Q: What is the target?

A: It is a DUF5640 domain-containing protein from Sphingobacteriaceae. The site lies mostly on beta strands, where lysines and acidic residues mingle with threonines.

Q: The target sequence is: MKKLLTTLLVVISLISCSGDDGIADLFVPNLSNQWESNRDTFFFFTADERDVNESTLTGNEQNNLGDIHNFTGRFKDYDIEFTFLEGPEKEVKYTGKFIKDSNPLTIKVTGTNGKKLEITQRLNN

The starting binder, a nanobody, is: DVQLVESGGGLVQAGGSLRLSCAASGFTFSREWVYWGRQAPGKGREWVSDISGDSSFKYYASSVKGRFTISRDNAKNTLYLQMNNLKPEDTALYYCVKDIYTRGEILDVWGQGTQVTVSS

Folding the sequences together gives this model.
């Protein structure tokens, strides 16, 4: 009885530790198409490497006046960050996540200026 | 409910060090970005540092880079900020922050904060 209980506790502890030891959920985002933001703008993303779970990216935000503001960043699995290179938010960095199981795929990020973006992918019509 | 409880602040001489802690609950801590912000007397809130869930992304405001180190212990649901070479301009109320995204709203949760006071 002591050996069995000790073995069970050790197995449970090892399984829990092994299950949590730095292994994140893999995710290969589909960055294609126009994305729509909660501030009435459009987003476009281009990954520097295709079909990977981690890459640098470039992109832009377009407002209703035709202004285009470029950014650069990167993603890893569900994590994404990008920094605006120009426009009223020049040098503002946004960090956050692709929302797991969202459909359409949604990005939620917070800027270093405190502003929050929800960016939803548009599927082909 | 998301809850964030900061600790570890205090009075320290310039050049000294402090380590802040933030105990988190009410969300899957290991999968979420968390942040340190601060507010100096008479000033607006300032972003200080953020860290991704697995710690693969860490970023710092230019004013603290090289002096402050963000880290997390996901087994303890705890966020840390190691502050070295403290300056009087680091005097502020320091907050742990988590964003909450609800339907139609984007909110954040700030703890009550922990005071850091750096004397010259």
């Amino acid at each position: 009885m002591k050996k069995l209980l000790t073995t069970l506790l050790v197995v449970i502890s090892l399984i829990s530790c092994s299950g949590d030891d730095g292994i994140a959920d893999l995710f290969v985002p589909n960055l294609s198409n126009q994305w729509e933001s909660n501030r009435d703008t459009f987003f476009f993303f281009t990954a520097d490497e295709r079909d990977v779970n981690e890459s640098t990216l470039t992109g832009n935000e377009q407002n209703n006046l035709g202004d285009i503001h470029n950014f650069t960043g990167r993603f890893k699995d569900y994590d994404i960050e990008f920094t605006f290179l120009e426009g009223p938010e020049k040098e503002v960095k946004y960090t956050g996540k692709f929302i797991k199981d969202s459909n359409p795929l949604t990005i939620k990020v917070t800027g270093t200026n405190g502003k929050k973006l929800e960016i939803t992918q548009r599927l082909n019509n | 409910d998301v809850q964030l409880v900061e600790s570890g602040g205090g009075l320290v001489q310039a050049g000294g060090s402090l380590r802040l802690s933030c105990a988190a609950s009410g969300f899957t801590f290991s999968r979420e970005w968390v942040y340190w912000g601060r507010q100096a007397p008479g000033k607006g809130r300032e972003w200080v540092s953020d860290i991704s869930g697995d710690s693969s992304f860490k970023y710092y405001a230019s004013s603290v880079k090289g002096r402050f180190t963000i880290s997390r212990d996901n087994a303890k649901n705890t966020l840390y900020l190691q502050m070295n070479n403290l300056k009087p301009e680091d005097t502020a109320l320091y907050y742990c922050v988590k964003d909450i995204y609800t339907r139609g709203e984007i909110l954040d949760v700030w703890g009550q904060g922990t005071q850091v006071t750096v004397s010259s």

How are substitutions judged?

A: Every structure and effect on binding here is computed by a predictive model, not measured. Each trial alters the best design so far, called the reference, and is compared with it. Numbering is sequential along each chain, not by an antibody scheme.

Q: The first trial is Y59F, in CDR2. What does the tyrosine do, and what happens?

A: Y59 rests against target E81, K93 and T95 and hydrogen-bonds to E81. With phenylalanine, predicted binding is much stronger, and this becomes the reference. The ring keeps its neighbors without the hydrogen bond, while binder S56 gains contact with target K76. Perhaps the hydroxyl costs more to take out of water than its bond repays.

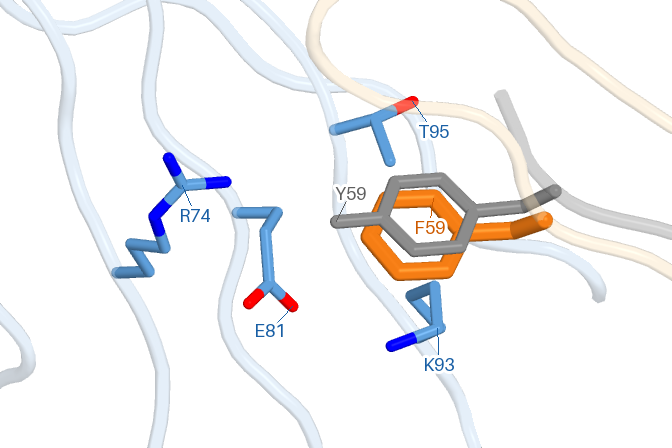
Y59F beside target E81, K93 and T95, with the old side chain gray, the new one orange and target residues blue. Each close-up shows one of several predicted models, with close polar atoms joined by dashes; some don't hold up in repeat predictions, and the text doesn't count them.

Q: What about D54W, in the same loop?

A: D54 forms a salt bridge with target K76, though it lies near the like-charged D79. The substitution is strongly disfavored by the calculation and is dropped. No reliable binding pose emerges; the lost charge, the added bulk or both may be responsible.

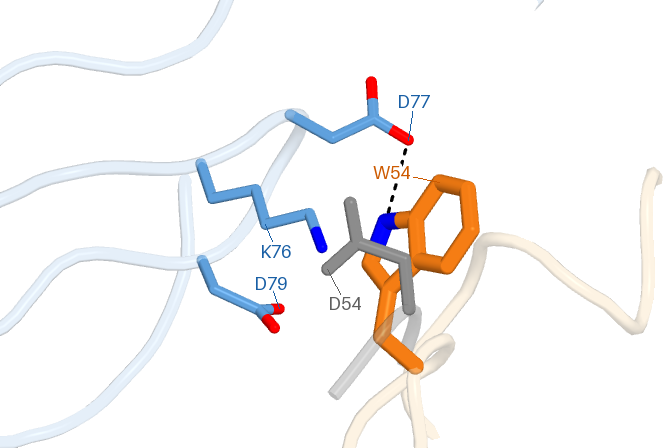
D54W with target K76, D77 and D79.

Q: And F57Q?

A: F57, also in CDR2, lies across target R74, F75, K76, D79 and E81. Predicted affinity is far lower, so F57 stays. The variant cannot be placed with confidence. A flexible, polar amide probably cannot replace the ring's broad surface.

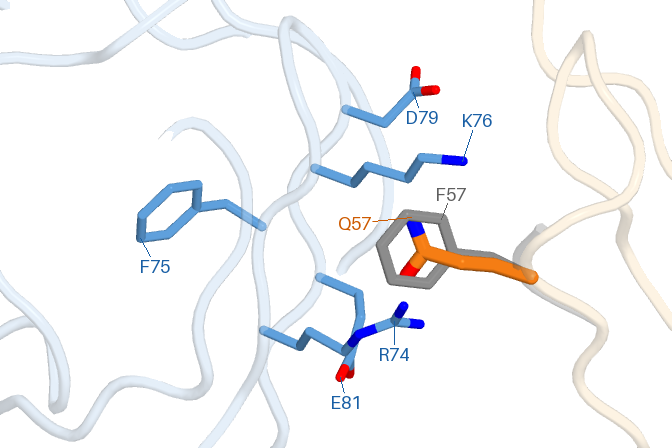
F57Q laid onto the reference pose, near target R74, F75 and K76.

Q: How does F57L fare on that patch?

A: It is predicted to impair binding severely and is discarded. Again the pose is uncertain. Leucine is hydrophobic but branched and smaller, suggesting that greasiness alone is insufficient.

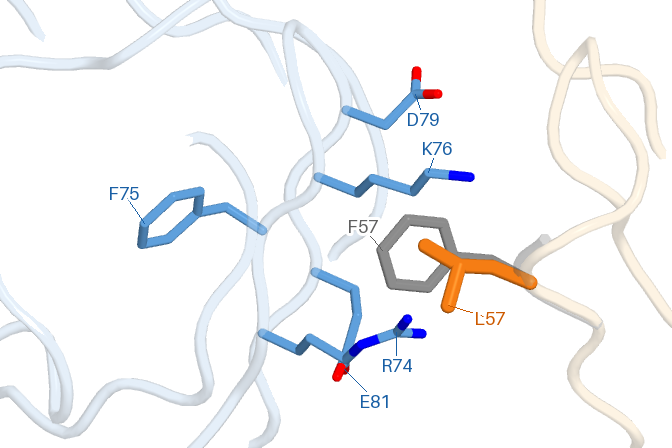
F57L overlaid on the reference pose, by target R74, K76 and E81.

Q: F57R puts a positive charge where the ring meets target D79 and E81. What follows?

A: Predicted binding is much weaker, and the reference stands. No dependable complex is modelled. Arginine could pair with those acids, but target R74 and K76 might repel it, and it lacks the ring.

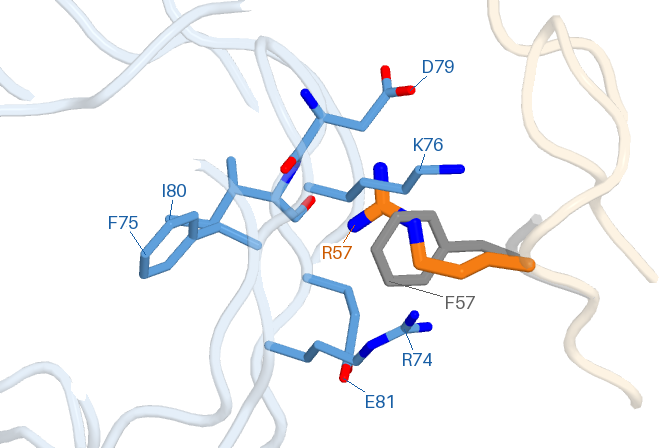
F57R on the reference pose, among target R74, K76, D79 and E81.

Q: What does I106F do in CDR3?

A: I106 touches target K108 and K116. Phenylalanine is predicted to improve binding and is carried forward. It keeps those contacts and reaches target V109 and L117. Binder D99 loses its packing against target T110, and binder Y101 its hydrogen bond to that residue, but the ring's wider coverage plausibly outweighs both losses.

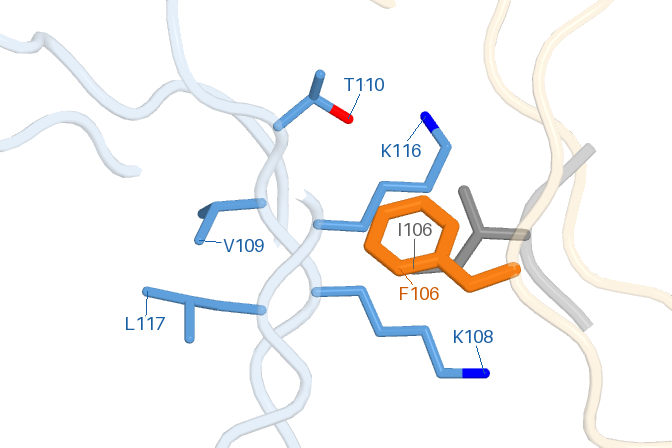
I106F with target K108, V109, K116 and L117.

Q: And D99R, in that loop?

A: D99 hydrogen-bonds to target T110 and pairs with the charge of K116. The reversal is predicted to be very harmful, so aspartate remains. The pose is unresolved, but a likely cause is that a long, positive side chain turns attraction to the lysine into repulsion.

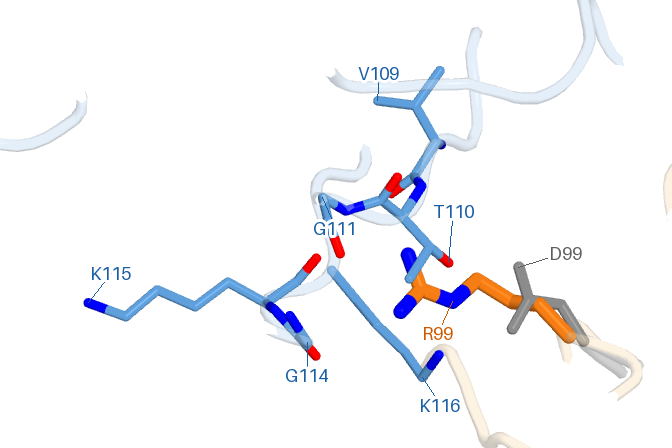
D99R laid onto the reference pose, near target T110 and K116.

Q: What happens with R31V, in CDR1?

A: R31 makes a salt bridge with target D25 and a backbone hydrogen bond to K97. Predicted affinity is about the same, and the reference is retained. Valine keeps the backbone bond and touches target G22. Either the bridge contributes little or the new contact compensates.

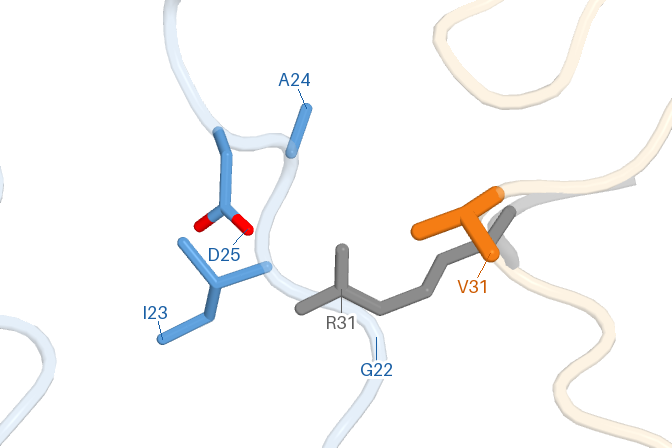
R31V beside target G22 and D25.

Q: How about Y101H, in CDR3?

A: Y101 leans on target K108. Histidine is disfavored by the calculation and is not kept. It still touches K108, so the contacts do not explain the difference.

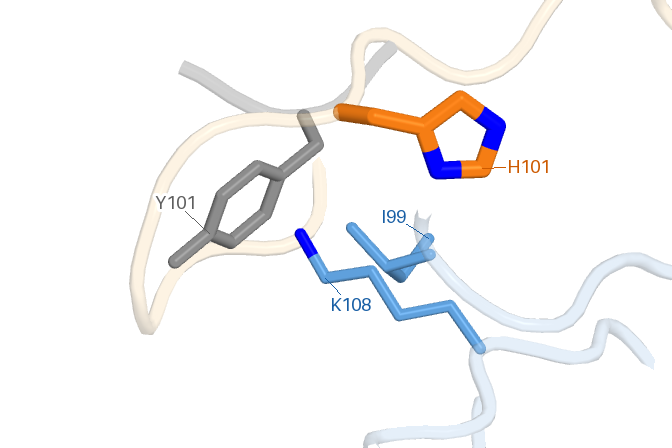
Y101H with target I99 and K108.

Q: What does F57R do now that the reference carries F106?

A: The ring being replaced still covers target R74, F75, K76, D79 and E81. Once more, predicted affinity is far lower, and F57 stays. With no trustworthy pose here either, the CDR3 gain apparently cannot make up for that ring.

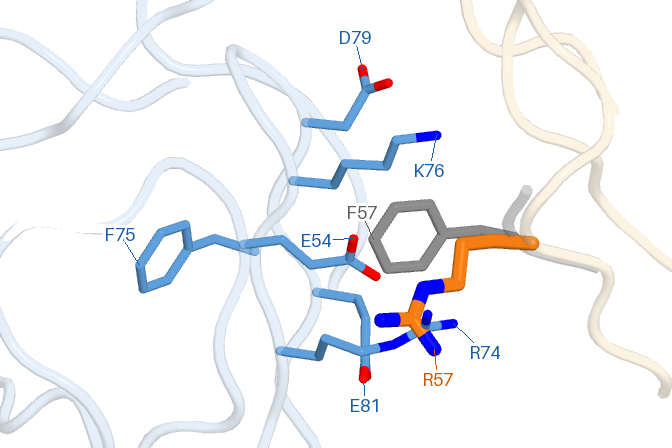
F57R overlaid on the reference pose, near target R74, F75, K76 and E81.

Q: And R31H, at the arginine that contacts target D25 and K97?

A: It is predicted to be harmless but no real gain, so R31 remains. Histidine preserves the backbone bond and loses the salt bridge with nothing in its place. Together with valine, this suggests the bridge is dispensable.

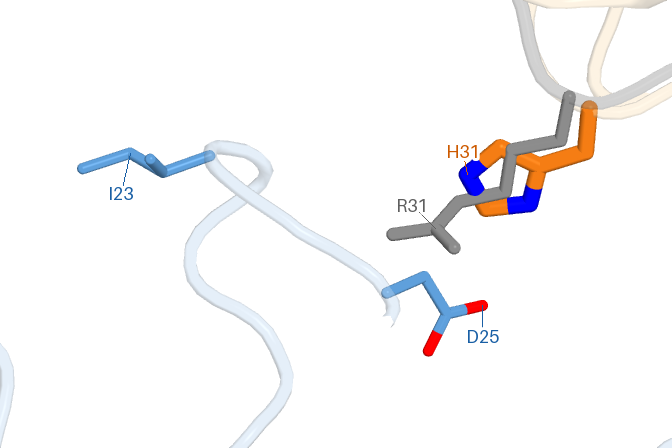
R31H beside target I23 and D25.

Q: What about Y35L, also in CDR1?

A: Y35 only grazes target T110. Predicted binding is weaker with leucine, which is set aside. L35 has no consistent target contact, although binder R31 gains a salt bridge with target D20. The tyrosine may help by bracing neighboring binder residues.

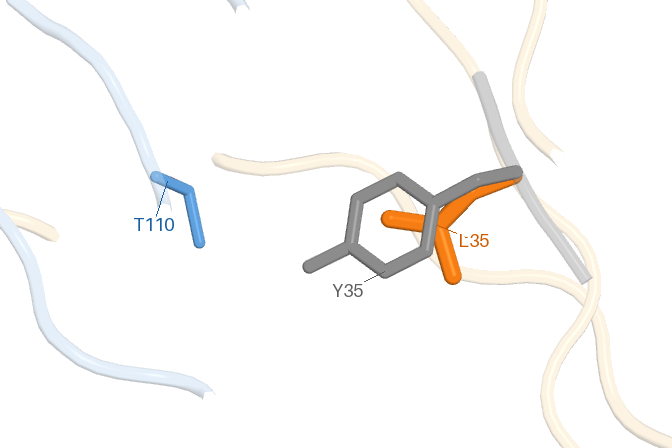
Y35L near target T110.

Q: How does D50L, in CDR2, turn out?

A: D50 hydrogen-bonds to target T95. The substitution is predicted to impair binding greatly and is rejected. The binder's placement becomes uncertain. Leucine is similar in size but cannot accept that bond, so polarity probably matters here.

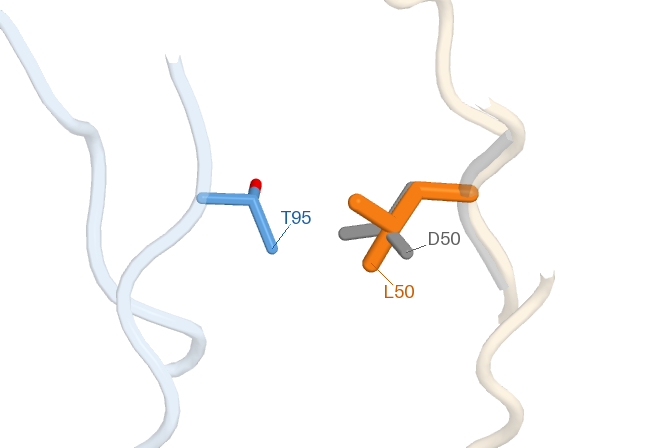
D50L laid onto the reference pose, beside target T95.

Q: And D108S, in CDR3?

A: D108 forms a salt bridge with target K116. Serine is favored by the calculation and joins the reference. It hydrogen-bonds to the same lysine. Since binder D99 already pairs with K116, a small neutral partner may serve without crowding negative charges together.

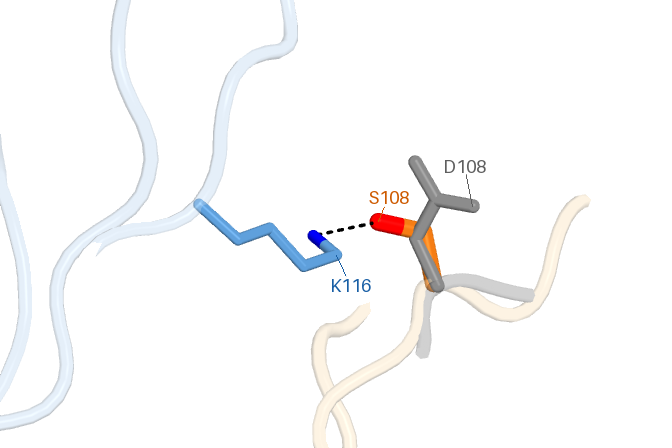
D108S with target K116.

Q: F59Y restores the original tyrosine. What is its effect in this reference?

A: F59 sits against target E81, K93 and T95. Predicted affinity is lower with tyrosine, so phenylalanine stays. The hydrogen bond to E81 returns, but target T95 loses both the ring's contact and its bond with binder D50. The hydroxyl may pull the ring into a less suitable position.

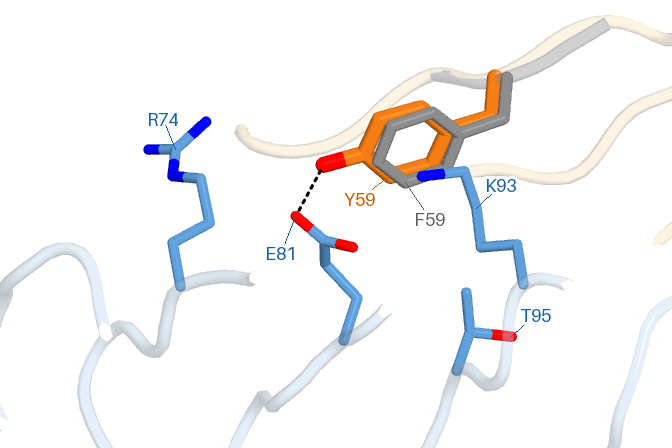
F59Y beside target E81, K93 and T95.

Q: What about S52T, in CDR2?

A: S52 makes only glancing contact with target D79. Threonine is strongly disfavored by the calculation and is not adopted. No clear pose is available, and so faint a contact hardly explains the drop. There may be no room for an extra methyl group, or branching may distort the loop.

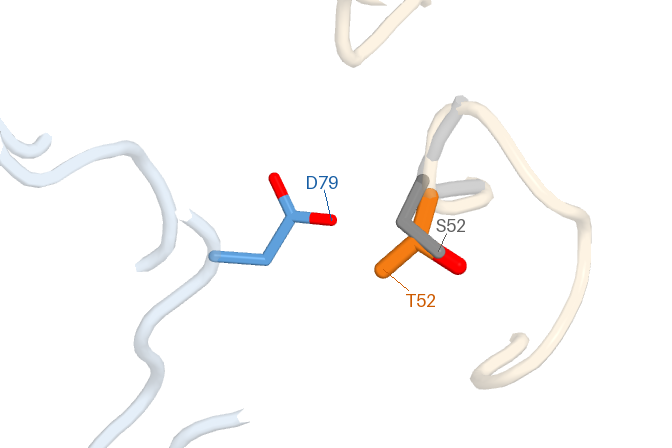
S52T overlaid on the reference pose, near target D79.

Q: Which design comes out best overall?

A: The one carrying Y59F, I106F and D108S. Its predicted binding is much stronger than the starting design's, and its interface is modelled with confidence.

Its sequence is: DVQLVESGGGLVQAGGSLRLSCAASGFTFSREWVYWGRQAPGKGREWVSDISGDSSFKFYASSVKGRFTISRDNAKNTLYLQMNNLKPEDTALYYCVKDIYTRGEFLSVWGQGTQVTVSS

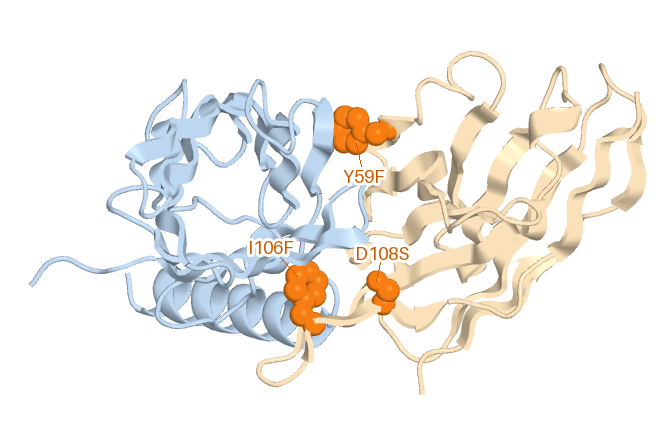
The whole final complex, with the target pale blue, the binder pale orange and side chains that differ from the start as orange spheres.

Q: What does this target want from a binder?

A: The predictions favor aromatic rings spread over its strands, where even charged side chains offer nonpolar stems to lie against. That means binder F57 across target R74 to K76, D79 and E81; F59, without a hydroxyl, against target E81, K93 and T95; and F106 by target K108 and K116. At binder position 101, tyrosine is preferred to histidine.

They also favor short polar partners: binder D50 for target T95, D54 for target K76, and D99 for target T110 and K116, supported by a neutral serine at 108. Binder W33 contacts target D79 and T95 to K97, and binder W47 touches target T112, though no trial tests either. Binder position 31 tolerates valine or histidine, so a salt bridge is not automatically valuable.

The predictions argue against giving up the rings at binder positions 57 and 35, putting hydrophobic residues at 50 or 54, reversing the charge at 99, or enlarging S52 even to threonine.